Side-chain swaps in a nanobody modelled against a DUF6898 protein

The target was a DUF6898 domain-containing protein from Novispirillaceae, possibly a single domain of it.

Target sequence: MELVVGKACMVAPSSDEVLFEIRILGNSAQVSAIHVPTNTEVKVVCPAALPAALMQKAALRRLLWVLGRPKRP

Starting nanobody, numbered sequentially along the chain: QVQLQESGGGLVQAGGSLRLSCAASRSISGIEFMNWYRQPPGMQRELVATIMNDGDTYYADSVKGRFTISRDRARNTVYLQMNSLKPEDTGVYYCNAEYIDYSTGPDYPYWGQGTQVTVSS

In silico complex, binder last:
């Protein structure tokens, strides 16, 4: 199941092109955030009881950090 | 890996306050979630509060307005201030950290050993 959240982030690439997936795994949730234009994906693990909005926020934060760092040789 | 140790539990009368501490053996600056869970007698463990890396917080409905999660990055410690305690707050309180380092893949959760909180009427 995919939940798409569009966001305006003033200091990072457009978040309107980000897809989220939340998978419940017992007491934890695995949240994927995918930046579509670059096909960049991150995964975070969240407490399953958190509202989806906070899960997505954490995943987006990690994605933006990845997108903003230099490419490794 | 990070080691977590809870402290500050004890016996307190209803209406009283306690402050729990969760000391980490390493810097908590890279940890995305620091959580407090509790396990009431004979019940399943439940999420009580979360503090995210950016400082946002979440509280279970049963503790909103009474409990406050906070952290001190310099001391690598997360706190749970518990005010207006009730007998139903009785249980073992666990600290938990979830950290994602995408260069090595998803990290597994780290758990403390727990600290007993008993609220008498």
């Amino acid at each position: 199941m995919e939940l798409v959240v569009g966001k305006a982030c003033m200091v990072a690439p457009s978040s309107d092109e980000v897809l989220f997936e939340i998978r419940i795994l017992g007491n934890s949730a695995q949240v994927s955030a995918i930046h579509v234009p670059t096909n960049t994906e991150v995964k975070v693990v969240c407490p399953a009881a958190l509202p989806a909005a906070l899960m997505q926020k954490a995943a987006l934060r990690r994605l933006l950090w990845v997108l903003g760092r230099p490419k490794r040789p | 890996q990070v080691q977590l140790q809870e402290s500050g539990g004890g016996l307190v009368q209803a209406g009283g306050s306690l402050r729990l501490s969760c000391a980490a053996s390493r810097s908590i600056s890279g940890i995305e979630f620091m959580n407090w869970y509790r396990q009431p007698p004979g019940m399943q463990r439940e999420l009580v509060a979360t503090i995210m890396n950016d400082g946002d917080t979440y509280y279970a409905d049963s503790v909103k307005g009474r409990f406050t999660i906070s952290r001190d990055r310099a001391r690598n410690t997360v706190y749970l201030q518990m005010n207006s305690l009730k007998p139903e707050d009785t249980g073992v309180y666990y600290c938990n950290a979830e950290y994602i380092d995408y260069s090595t893949g998803p990290d597994y959760p780290y758990w403390g050993q727990g600290t007993q909180v008993t609220v008498s009427s």

All structures were computed, so every effect on binding described here is a prediction rather than a measurement.

The first design made the swap E98->I in CDR3. The glutamate had rested against target V45, C46 and P47 and hydrogen-bonded to the backbone of C46. The change increased the binder's predicted affinity, and this design became the incumbent, the best so far and the basis for further swaps. Isoleucine lost the hydrogen bond but stayed against V45 and C46, while binder D107 gained a hydrogen bond to the V45 backbone and binder D54 a salt bridge with target R61. This largely nonpolar patch probably suited a hydrocarbon better than a partly buried charge.

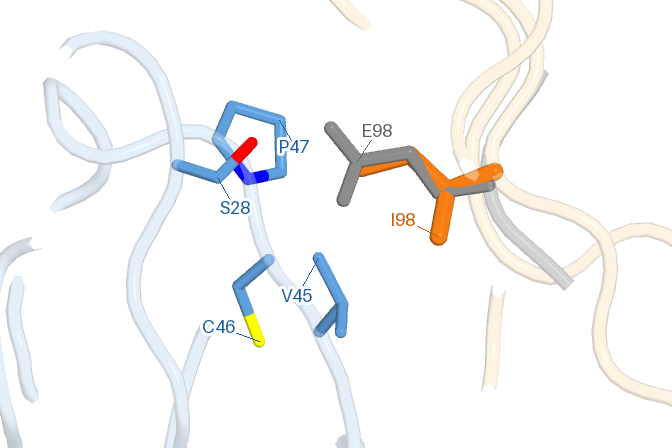
E98->I beside target V45, C46 and P47, with the old side chain in gray, the new one in orange and target residues in blue. Each close-up shows one of several predicted models, with close polar atoms joined by dashes; only those that persist from model to model count as bonds in the text.

D107->N neutralized a CDR3 aspartate that lay along target V44 and V45, bonded to the V45 backbone and formed a salt bridge with target R62. With this swap applied, modelled binding was roughly maintained, and the incumbent stayed. Asparagine only grazed that region, and the contacts did not explain why the lost bonds cost so little.

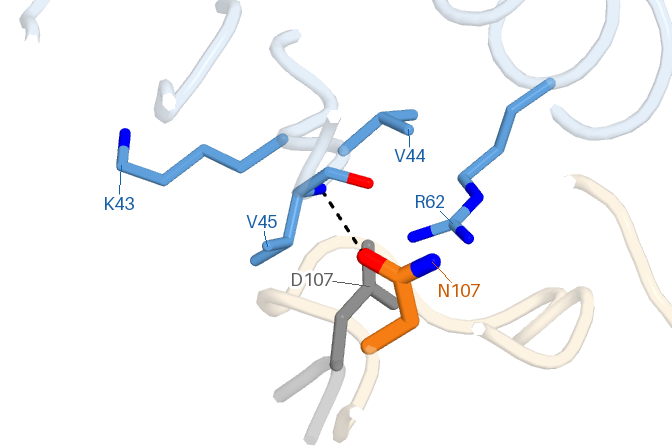
D107->N with target K43, V44, V45 and R62.

In CDR2, Y58->I replaced a ring that lay against target L50 and P51. The predicted outcome was a loss of affinity, so tyrosine was retained. Isoleucine reached target L50 and L54 but not P51, and binder T50 lost its hold on L50. A branched side chain seemed a poor substitute for a flat ring against the proline.

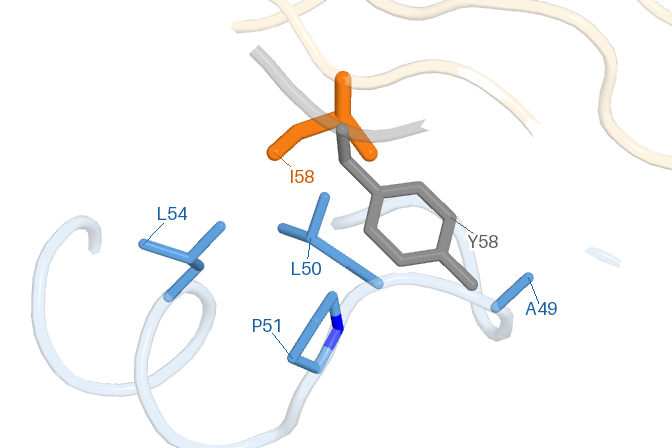
Y58->I with target L50, P51 and L54.

N35->Y enlarged a CDR1 residue that had only brushed target P47. Under this swap, the interface was expected to become much weaker, and the design was set aside. Tyrosine did settle against P47, but binder D54 lost its salt bridge with target R61 and binder D107 its hydrogen bond to target V45. The added bulk may have pushed the partners out of register.

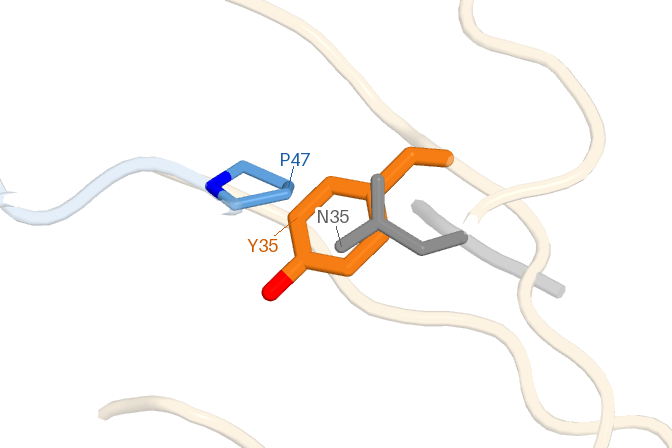
N35->Y with target P47.

Y58->F removed the hydroxyl from the binder ring covering target L50 and P51. The change did not appreciably alter predicted affinity, and the incumbent stood. Phenylalanine kept the same contacts. Taken with the isoleucine result, this suggested that the ring mattered and the hydroxyl was dispensable.

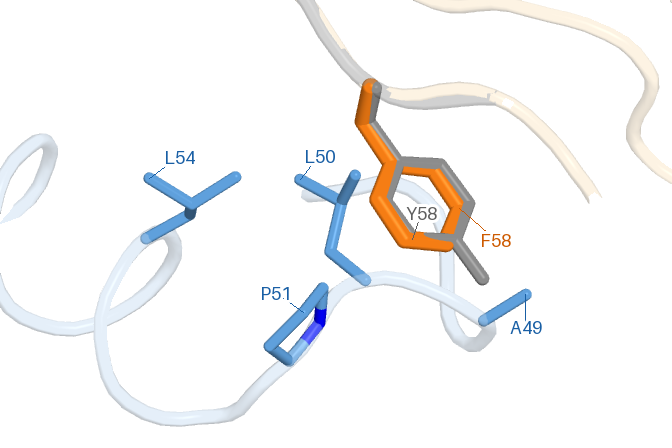
Y58->F with target L50, P51 and L54.

I98->F put an aromatic group where the binder's isoleucine met target V45 and C46. Binding was predicted to hold at about the same level, so isoleucine remained. The ring reached further, to target S28 and P47, but binder D107 lost its hydrogen bond to V45 and its salt bridge with target R62. The site apparently accepted either hydrophobic residue, with the wider contact perhaps offset by the disturbance nearby.

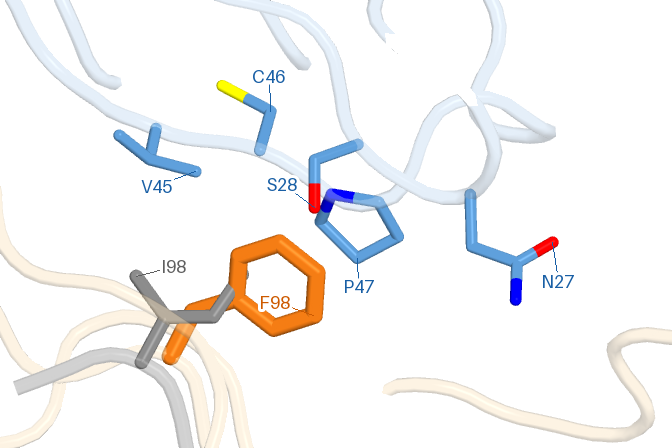
I98->F with target S28, V45, C46 and P47.

I100->T changed a CDR3 residue that, in the incumbent, leaned on target R62. The computed outcome was a gain of affinity, and this design became the incumbent. Threonine preserved the contact and added a hydrogen bond to the arginine. It is branched like isoleucine, but its hydroxyl probably made it a better neighbour for a charged group.

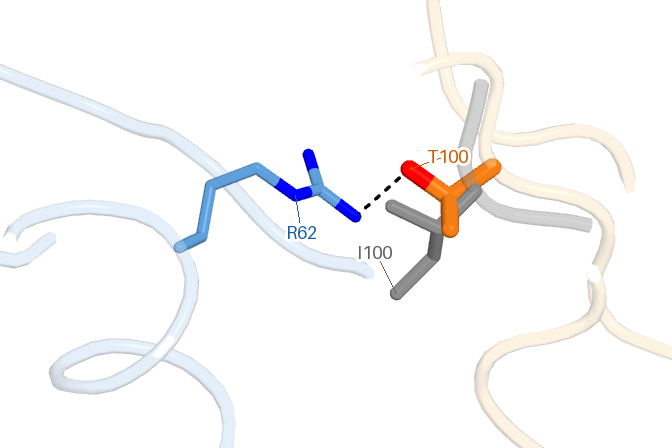
I100->T with target R62.

T50->F replaced a small CDR2 residue in contact with target L50. The modelled interface became weaker, and the swap was dropped. Phenylalanine touched target P47 as well as L50, but binder F33 came away from L50, and binder I98 from target V45 and C46. The ring seemed to win its contacts by crowding out existing ones.

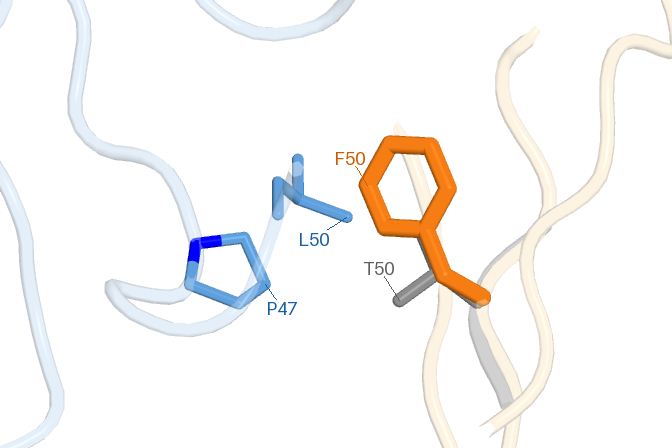
T50->F with target P47 and L50.

T57->L altered a CDR2 position with no lasting contact with the target. The change left predicted affinity about where it was, and threonine was kept. Leucine merely skimmed target L54, probably too lightly to contribute.

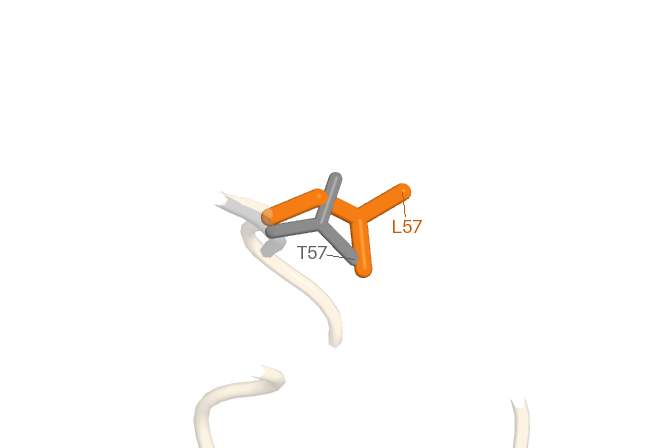
T57->L, with no target residue near enough to be drawn.

T104->S removed a methyl group from a CDR3 residue that had no consistent partner on the target. With serine in place, computed binding was essentially maintained, and the incumbent was unchanged. Serine found no partner either, as might be expected of a conservative swap away from the interface.

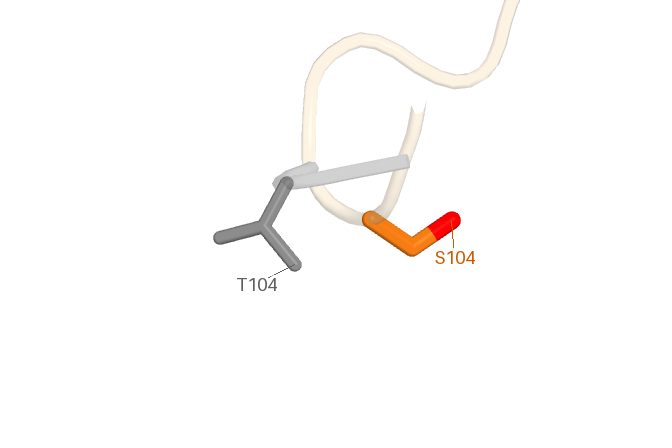
T104->S, with no target residue near enough to be drawn.

D54->Y exchanged a CDR2 aspartate that formed salt bridges with target K57 and R61. The predicted outcome was a gain of affinity, and the design took over as incumbent, now carrying I98, T100 and Y54. Tyrosine lay against R61, while binder D56 moved against K57 and gained a salt bridge with R61. Binder S103 also hydrogen-bonded to target R69, although binder T100 and Y102 drew back from target R62, and Y102 from target W65. Aromatic rings pair well with arginine, and D56 plausibly took over the charge pairing that D54 had supplied.

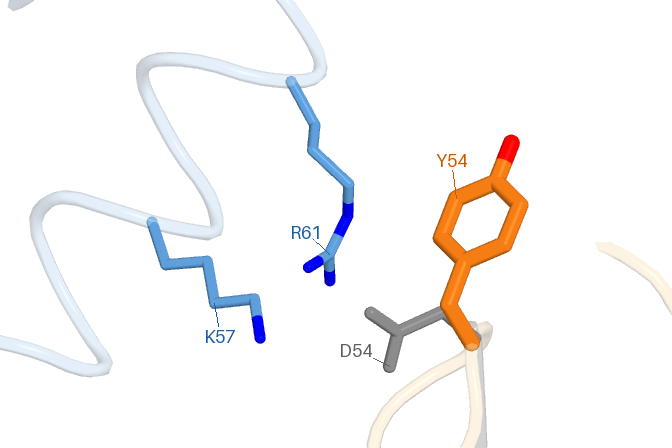
D54->Y with target K57 and R61.

D107->N was then tried on this incumbent, where the binder's aspartate still met target V44, bonded to the V45 backbone and paired with R62. Here the interface was predicted to become far weaker, and aspartate stayed. Asparagine made only glancing contact with V45 and R62, and binder S103 lost its bond to target R69. Since the same swap had earlier been tolerated, CDR3 may have come to depend more on D107 after the changes at binder positions 100 and 54.

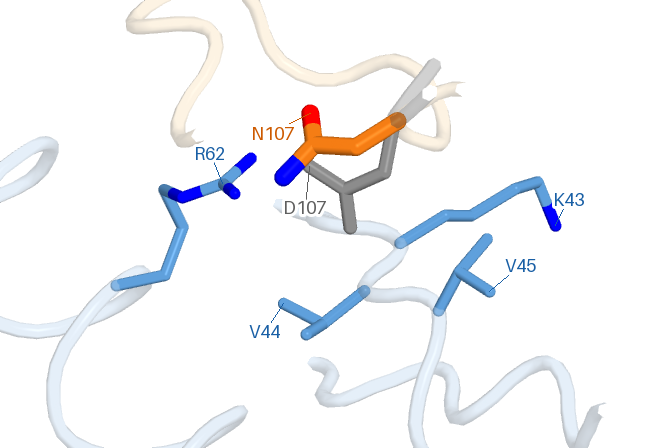
D107->N in the nanobody carrying T100 and Y54, with target K43, V44, V45 and R62.

N53->L changed a CDR2 residue that had bonded to target R61 in the starting design but no longer made steady contact. The swap had no clear effect on predicted affinity and was not carried forward. Leucine also stayed clear of the target, so its greater hydrophobicity presumably had nothing to act on.

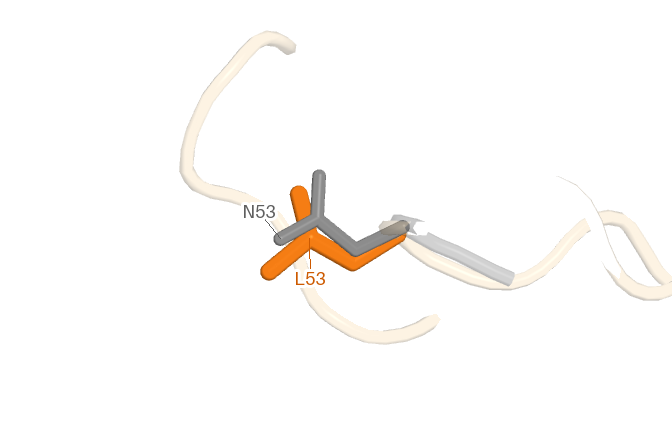
N53->L, with no target residue near enough to be drawn.

P106->E introduced a charge at a CDR3 position that did not engage the target. Modelled binding was more or less maintained, and the incumbent held. Glutamate made no stable contact itself. Binder T100 returned to target R62 and binder Y102 to target W65, while binder S103 left target R69 and binder D107 left target V44, a trade that may have balanced out.

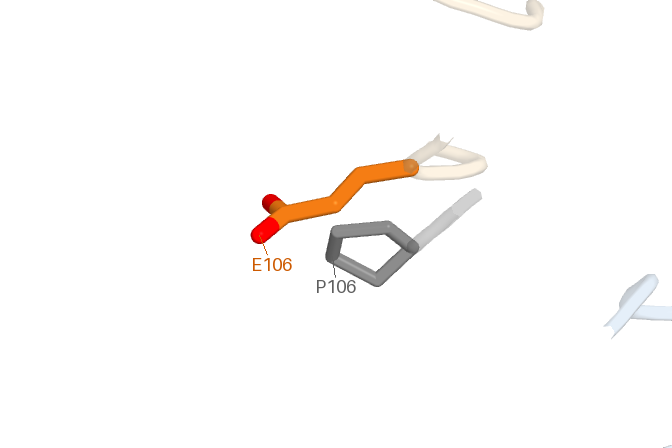
P106->E, with no target residue near enough to be drawn.

P109->N replaced another CDR3 proline without a regular target contact. A loss of affinity was predicted, and proline was retained. Asparagine did form a hydrogen bond to target S28, and the loop's other contacts shifted much as they had with P106->E, so the contacts offered no clear explanation. This proline may have helped hold the loop in shape.

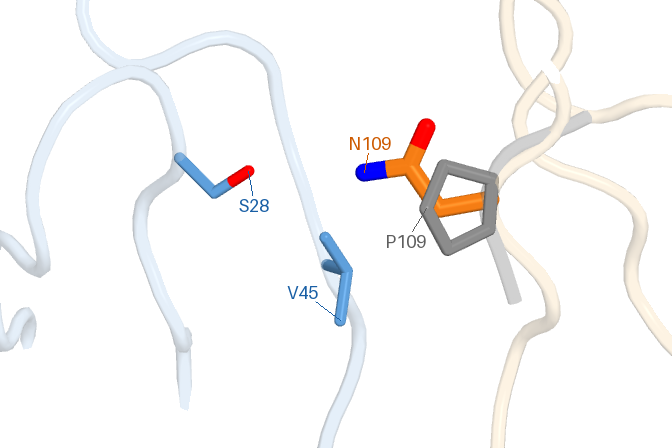
P109->N with target S28 and V45.

F33->P removed a CDR1 ring that spanned target C46, P47, L50 and A58. Under this swap, the computed interface became much weaker, and the design was discarded. Proline only brushed target V45, and binder M52 lost contact with target L54 and A58. The swap probably emptied the middle of the hydrophobic interface, and proline may also have strained the backbone.

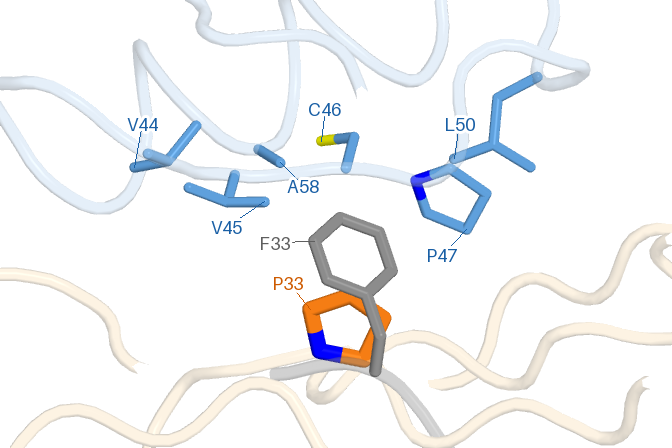
F33->P with target V45, C46, P47, L50 and A58.

T57->D placed an acid at a CDR2 position that now lightly touched target L54. The change decreased predicted affinity, and the incumbent remained. Aspartate made no lasting contact, and neighbouring binder D56 lost its salt bridge with target R61. Because leucine had been tolerated here in an earlier incumbent, the likely problem was the added negative charge beside D56.

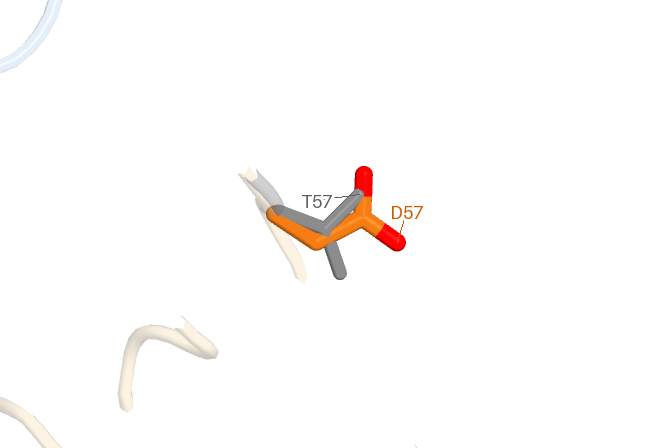
T57->D, with no target residue near enough to be drawn.

The best design overall combined E98->I, I100->T and D54->Y. It was predicted to bind far better than the starting nanobody, although confidence in its modelled interface was only moderate.

Final sequence: QVQLQESGGGLVQAGGSLRLSCAASRSISGIEFMNWYRQPPGMQRELVATIMNYGDTYYADSVKGRFTISRDRARNTVYLQMNSLKPEDTGVYYCNAIYTDYSTGPDYPYWGQGTQVTVSS

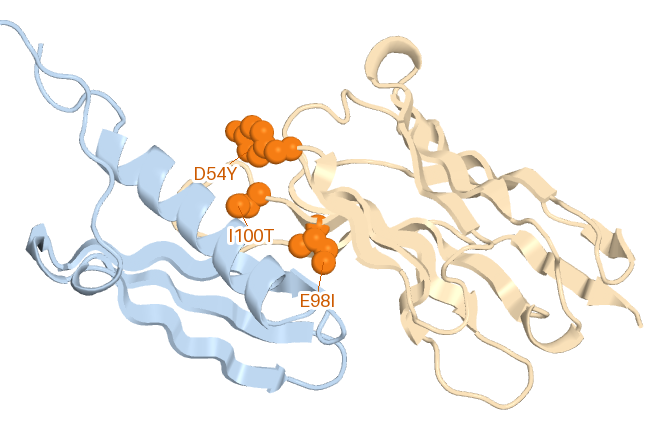
The final complex, with the target in pale blue, the binder in pale orange and the side chains that differ from the start as orange spheres.

The predictions favored a binder that covered the target's nonpolar surface, running from strand residues V45, C46 and P47 through loop residues L50 and P51 to helix residues L54 and A58. On the binder, this called for phenylalanine at 33, a hydrophobic residue such as isoleucine or phenylalanine at 98, an aromatic ring at 58 and a small residue at 50, with L47 and M52 completing the contact.

The target's basic residues were best met by a mixture of acidic, aromatic and hydroxyl-bearing side chains. Binder D56 paired with target K57 and R61, binder Y54 lay against R61, and binder S103 reached target W65 and R69. Binder D107 paired with target R62 and held the backbone of target V45. Threonine was favored over isoleucine at binder position 100, although its bond to R62 did not persist in the final model.

The predictions argued against large rings at binder positions 35 and 50, proline at 33, isoleucine at 58, aspartate at 57, asparagine in place of P109 and, once T100 and Y54 were present, neutralizing D107. The swaps tried at binder positions 53, 104 and 106 made little difference. A new contact was no guarantee of a predicted gain, particularly when it displaced contacts already in place.